# Tuning a helical minibinder against MPT53

The target is the soluble secreted antigen MPT53 from Actinomycetes: MLLAVLLIAGCGSRTPAEGTQLDFTAQTLDGRPFSGASLAGRPAVLWFWAPWCPTCQKEAPLVAQVAAANPAVTFVGVGARDQPDALQEFAAKYGVEGFTELADTDAAVWARFGVTRQPAYAFISPGGEVEVVKGSLSEAELSARVQALKNS

The starting binder has 72 residues: GIIIILIAIQRELQERIQRTKDFYKDDKEYSKKDPDDEEFQRGFERRARQHQESIFILQQQLNIVNILLALA

The site combines the target's acidic D82 and D106, basic R81 and R117, and nonpolar W52, A107, W110 and A111. The binder's first helix reaches across most of these, while its second meets W52, D82 and Q83. All structures here, and all judgments of whether a mutation strengthens, weakens or preserves binding, are computed rather than measured. Each mutant is built on and compared with the working design, the best one so far.

## 1. F40H + S54K

Binder residues F40 and S54, both on helix 2, have no steady hold on the target. Per the model, this pair probably boosts affinity. H40 still makes no lasting contact, but K54 forms a salt bridge with target D106 and a hydrogen bond to the T105 backbone. The lysine's reach and charge are the likely explanation, although it is not tested alone. Both mutations enter the working design.

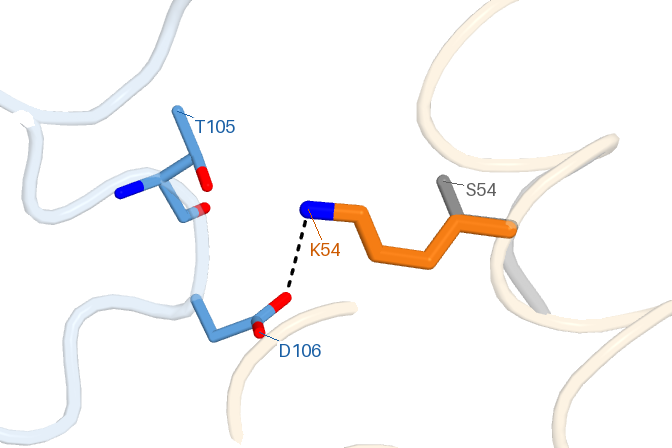
S54K beside target T105 and D106, with the old side chain gray, the new one orange and target residues blue. Dashes in these pictures mark polar contacts in a single prediction; some don't hold up in repeat predictions, and the text doesn't count them.

## 2. F23L + R47K + K54Q

Binder F23 rests against target R81, A107 and W110, R47 lies against W52 and D82, and K54 holds T105 and D106. Predicted affinity falls far below that of the working design. The mutant has no reliable placement, so its contacts cannot be read. Losing an aromatic face and a salt bridge together may be too costly.

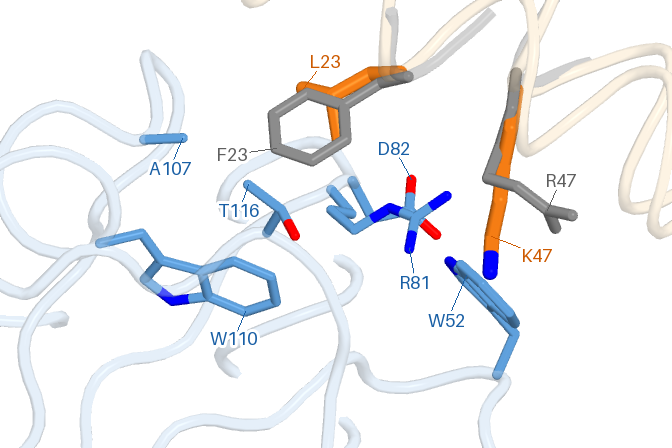
F23L and R47K overlaid on the earlier pose, near target W52, R81, D82 and W110.

## 3. R19G + D26I

On binder helix 1, R19 hydrogen-bonds to the target's D106 backbone and touches A107 and A111, while D26 pairs with R81 and R117. The predicted effect is much weaker binding. No dependable pose emerges. Glycine has no side chain and isoleucine no charge, so presumably neither can do its predecessor's job.

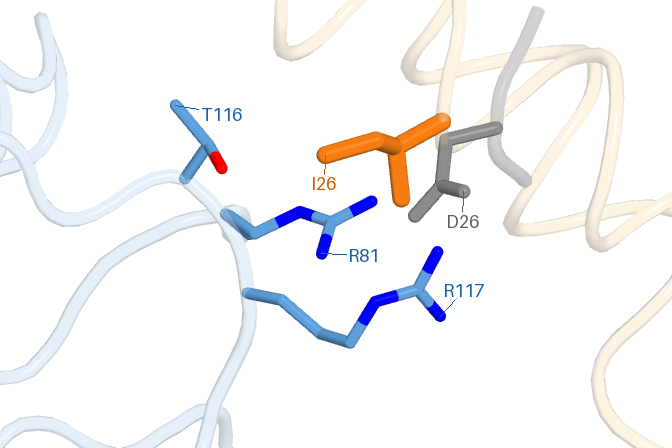
D26I with target R81, T116 and R117.

## 4. F23V + R46N + R47M

Binder F23 covers the target patch around W110, R46 pairs with D82, and R47 touches W52 and D82. Introducing these mutations is expected to lower affinity sharply. The binding geometry becomes uncertain, perhaps because valine is too short for the patch and positive charge disappears beside D82.

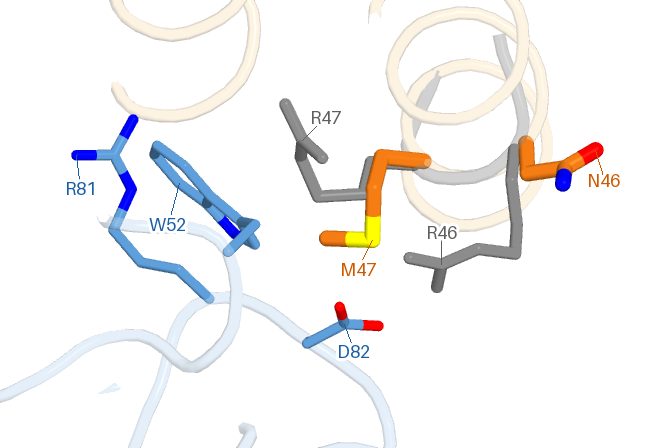
R47M and R46N overlaid on the earlier pose, with target W52, R81 and D82.

## 5. D27R + K54N

Binder D27 and K54 form salt bridges with target R81 and D106, respectively. This mutant is predicted to bind far worse. It cannot be placed with confidence. An arginine at 27 could repel R81, and the short, neutral asparagine cannot replace the lysine's ion pair.

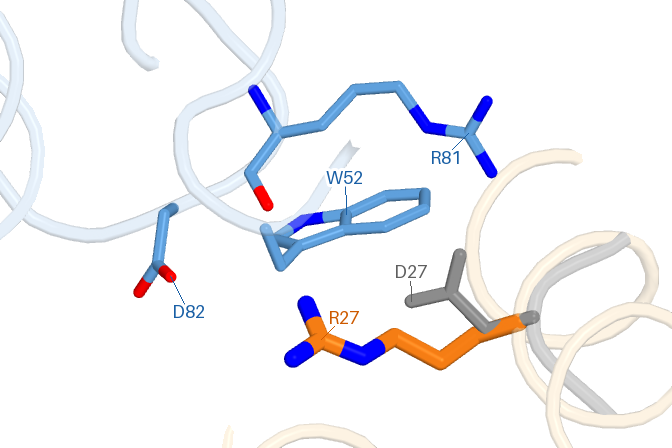
D27R overlaid on the earlier pose, with target W52, R81 and D82.

## 6. R16K + R19V + R47I

Binder R16 and R19 both engage target D106, while R47 lies against W52 and D82. Computed binding after these mutations is greatly reduced, with no clear pose. Lysine keeps the charge at 16, but valine and isoleucine lack arginine's length and hydrogen-bond donors, which may account for the loss.

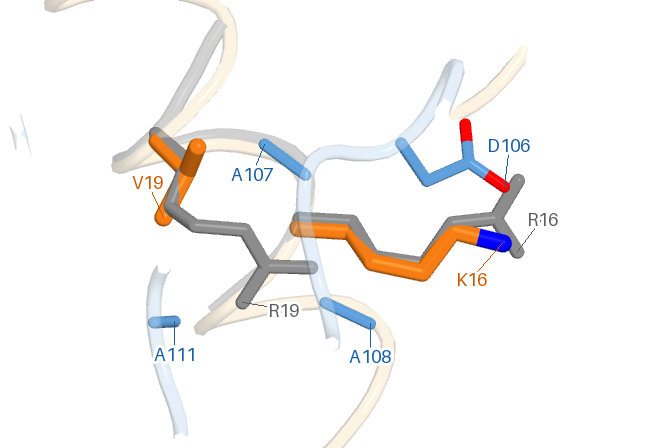
R19V and R16K overlaid on the earlier pose, near target D106, A107 and A111.

## 7. D27N + R46L

Binder D27 pairs with target R81, and binder R46 with the neighboring D82. Per the model, these mutations probably lower affinity a great deal. No trustworthy pose remains. Both replacements are neutral, suggesting that matching the charges of this target loop matters.

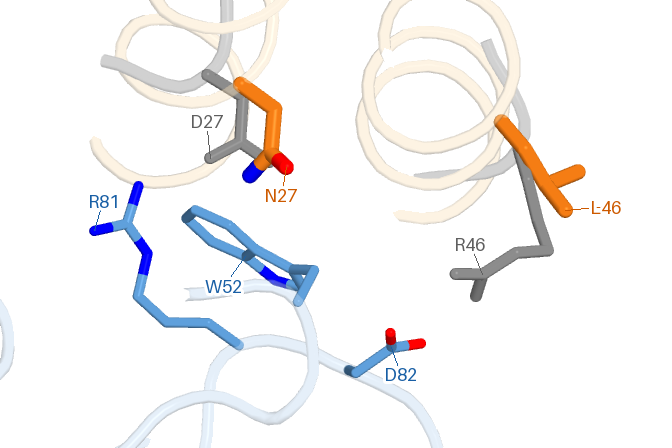
D27N and R46L overlaid on the earlier pose, with target W52, R81 and D82.

## 8. R47K + K54Y

Binder R47 contacts target W52 and D82, and K54 contacts T105 and D106. Modelled affinity drops steeply relative to the working design, and the placement is uncertain. Tyrosine gives up the charge facing D106, while lysine, though positive, may pack less well than arginine's flat guanidinium group.

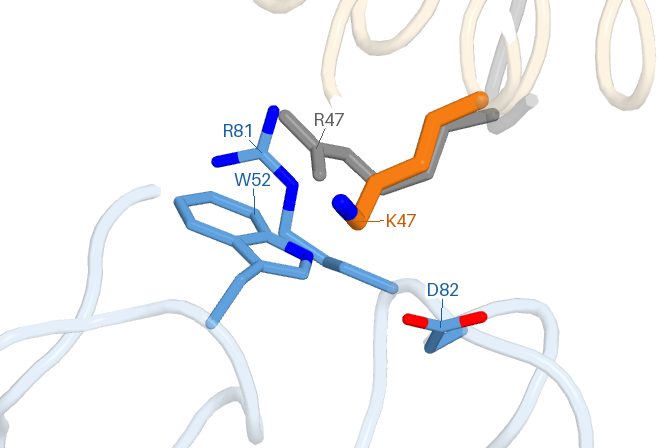
R47K with target W52, R81 and D82.

## 9. R16L + Y30D

On binder helix 1, R16 forms a salt bridge with target D106 and Y30 leans on W52. The expected effect is stronger binding. In a shifted pose, L16 lies against D106 and D30 pairs with target R117. The binder loses its D26 salt bridge to R81 and its Q50 hydrogen bond to Q83, but the new contacts may outweigh this. Both mutations are carried forward.

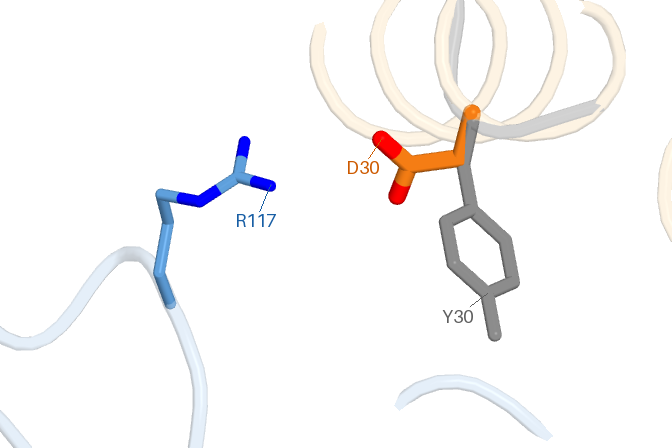
Y30D beside target R117, with the old binder overlaid on the new pose.

## 10. D37N + Q50D

D37, in the binder's loop, has no steady partner, while Q50 touches target Q83. Introducing this pair is predicted to leave affinity about the same. The pose shifts, and D50 hydrogen-bonds to Q83 but sits near the negative D82, so attraction and repulsion may cancel. N37 finds no lasting contact. Neither mutation is kept.

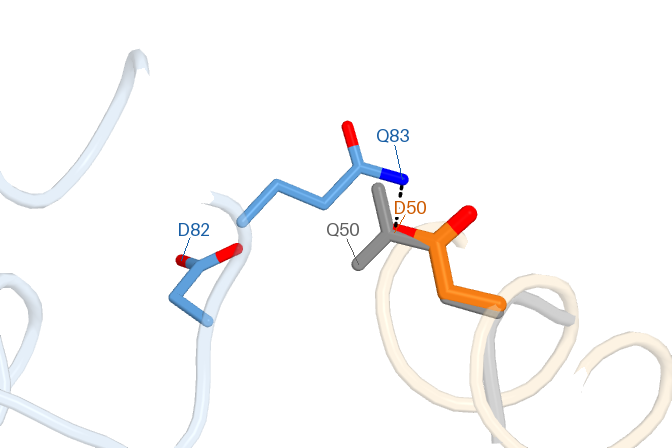
Q50D with target D82 and Q83.

## 11. D30Y + D34N + D37N

Binder D30 pairs with target R117, while loop residues D34 and D37 make no steady contact. This mutant is predicted to bind better. The restored Y30 meets target W52, N37 hydrogen-bonds to the W52 backbone, and N34 stays free.

As the pose shifts, binder E39 gains contacts with target W52 and Q57, and D26 regains R81. In exchange, binder D27 loses its bridge to R81, R47 leaves W52, and Q50 no longer packs against Q83. Closer engagement of W52 plausibly explains the gain, though no single mutation can be credited. All three join the working design.

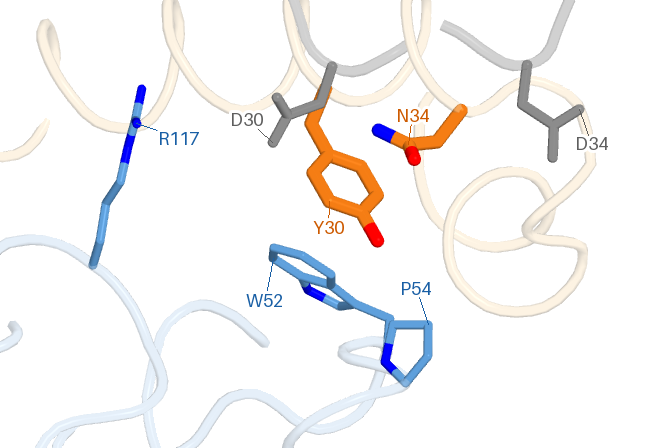
D30Y and D34N with target W52, P54 and R117.

## 12. F23M + Q50M

Binder F23 sits against target R81, A107 and W110, and Q50 now hydrogen-bonds to Q83. Binding after this pair is predicted to be much reduced. M23 keeps R81 and A107 but misses W110, M50 rests on D82 and Q83, and binder N37 loses its hydrogen bond as the pose moves. Flexible methionine seems a poor substitute for the ring, the amide or both.

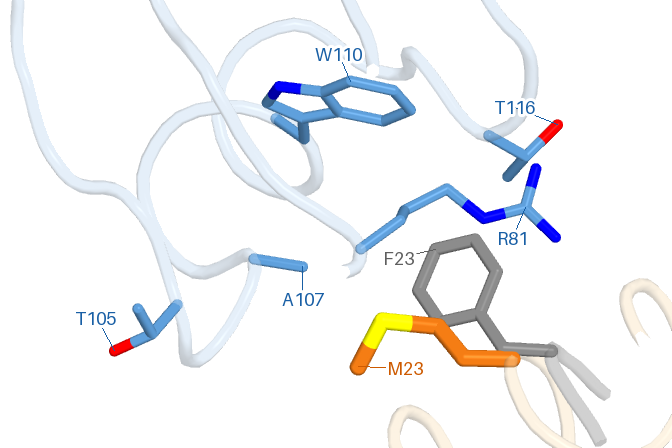
F23M near target R81, A107 and W110.

## 13. I9V + H40S

Binder I9 has no steady target contact, whereas H40 now lies against target W52. Per the model, this pair probably cuts affinity severely. Neither new residue holds the target. Binder E39 also leaves W52 and R47 loses its bridge to D82, although R47 returns to W52 and D27 to R81. The histidine ring may support the packing around W52, but an effect of V9 cannot be excluded.

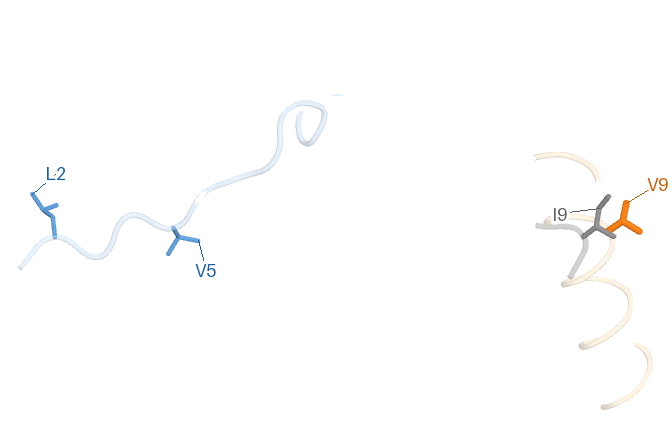
I9V with target L2 and V5.

## 14. E39D + R47D + K54R

Binder E39 touches target W52, hydrogen-bonds to Q57 and pairs with K93; R47 and K54 pair with D82 and D106. Computed affinity is far lower than the working design's, with no reliable pose. Placing an aspartate opposite D82 is the obvious suspect, though the other mutations alter side-chain reach and could contribute.

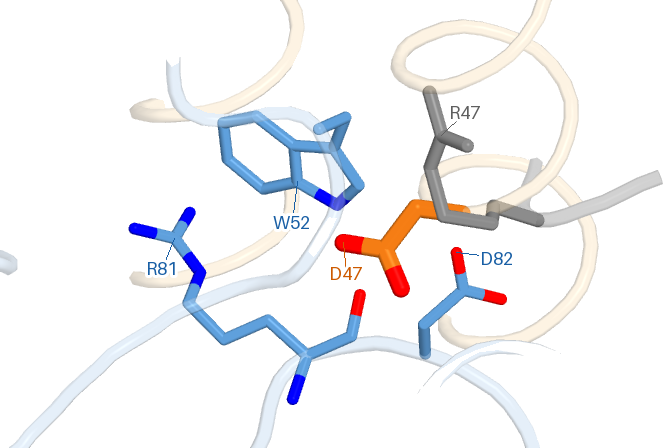
R47D with target W52, R81 and D82.

## 15. E39H + R47L

Binder E39 and R47 supply opposite charges to target K93 and D82. The modelled effect is that binding gets much weaker. No convincing pose is found, plausibly because leucine cannot pair with an acid and histidine offers lysine no negative charge.

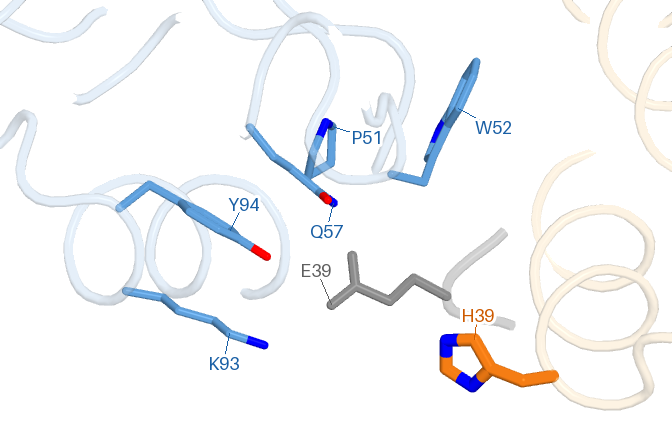
E39H overlaid on the earlier pose, near target W52, Q57 and K93.

## 16. E39D + R47Y

Binder E39 spans target W52, Q57 and K93, while R47 holds D82. Introducing this pair is expected to lower affinity greatly. The pose is again unresolved. Aspartate retains the charge but may fall short of its partners, and tyrosine cannot preserve the bridge to D82.

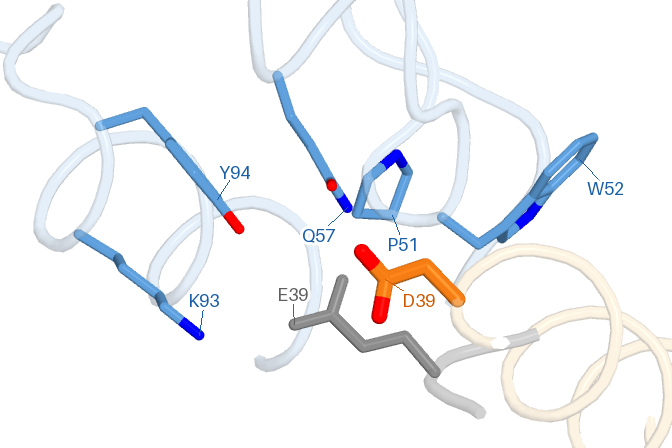
E39D near target W52, Q57 and K93.

## 17. R19M + Q61M

Binder R19 hydrogen-bonds to the backbone of target D106 and A107 and rests on A107 and A111; Q61 only grazes L2 and L3. This mutant is predicted to bind far worse. M19 touches A111 and T116 without those hydrogen bonds, and M61 has no steady partner. The pose shifts and other contacts rearrange, with binder L16 leaving D106. Arginine's polar tip probably helps position helix 1.

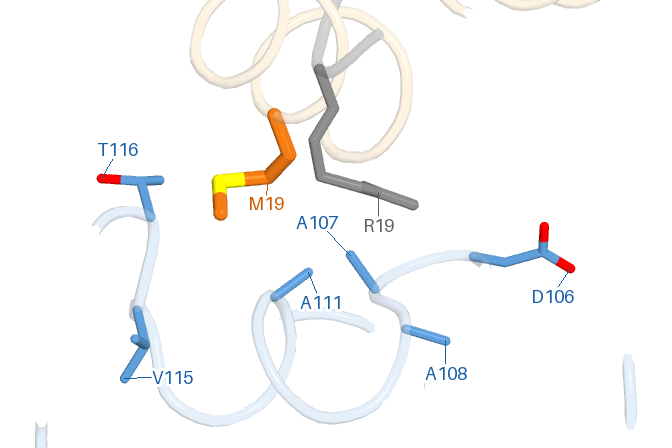
R19M near target D106, A107, A111 and T116.

## 18. R46Y + R47E

Binder R46 and R47 both pair with target D82, and R46 also touches Q83. Predicted binding after these mutations is sharply reduced, and no placement is dependable. D82 would face an acid in place of its positive partners, making repulsion a likely cause.

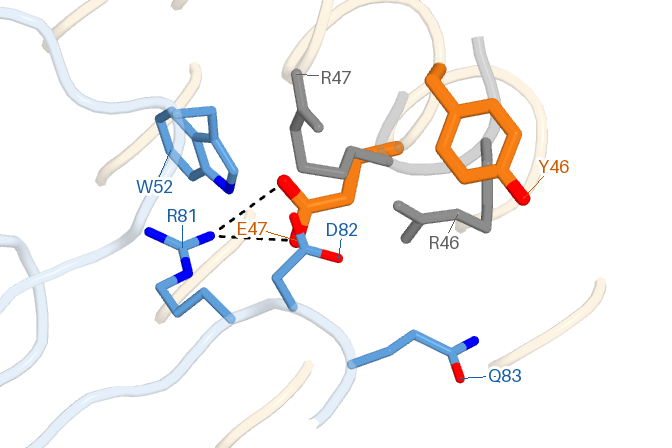
R47E and R46Y with target W52, R81, D82 and Q83.

## 19. E12G + D26Q

Binder E12 has no steady contact, while D26 bridges target R81 and R117. Per the model, this pair probably lowers affinity. In a shifted pose, Q26 still touches both arginines and hydrogen-bonds to R81 and the T116 backbone. These neutral contacts may not repay the lost salt bridges, even with binder D27 rejoining R81, and glycine may loosen the helix.

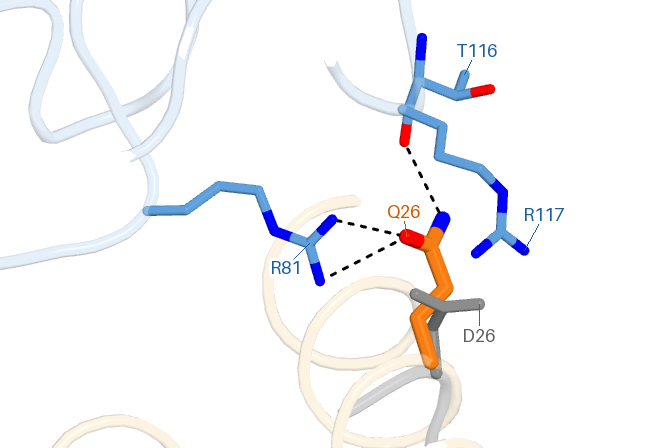
D26Q with target R81, T116 and R117, the old binder overlaid on the new pose.

## What MPT53 wants from a binder

The best design is mutant 11, which is predicted to bind far better than the start. Its net changes are R16L + D34N + D37N + F40H + S54K.

Its sequence is: GIIIILIAIQRELQELIQRTKDFYKDDKEYSKKNPDNEEHQRGFERRARQHQEKIFILQQQLNIVNILLALA

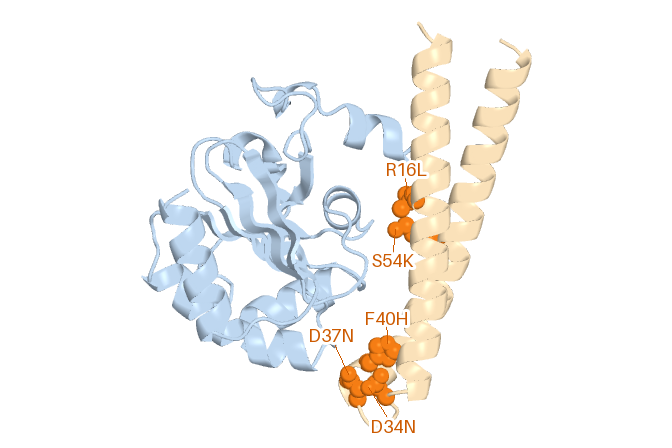
The final complex, with the target pale blue, the binder pale orange and side chains that differ from the start as orange spheres.

The predictions favor charges matched locally to the target: binder D26 facing R81 and R117, E39 facing K93, R46 and R47 facing D82, and K54 facing D106. With that lysine present, leucine serves at position 16. They also favor an aromatic F23 against target W110, and binder Y30 and H40 around target W52. Hydrogen bonds complete the interface, from binder R19 and N37 to the target backbone and from Q50 to Q83.

The predictions argue against neutralizing or reversing the paired charges, replacing the ring at 23 or 40, or making position 19 nonpolar. Every mutant that replaces R47 fares far worse, even with lysine there. Because mutations always come in groups, these preferences are inferred from combinations rather than established for single residues.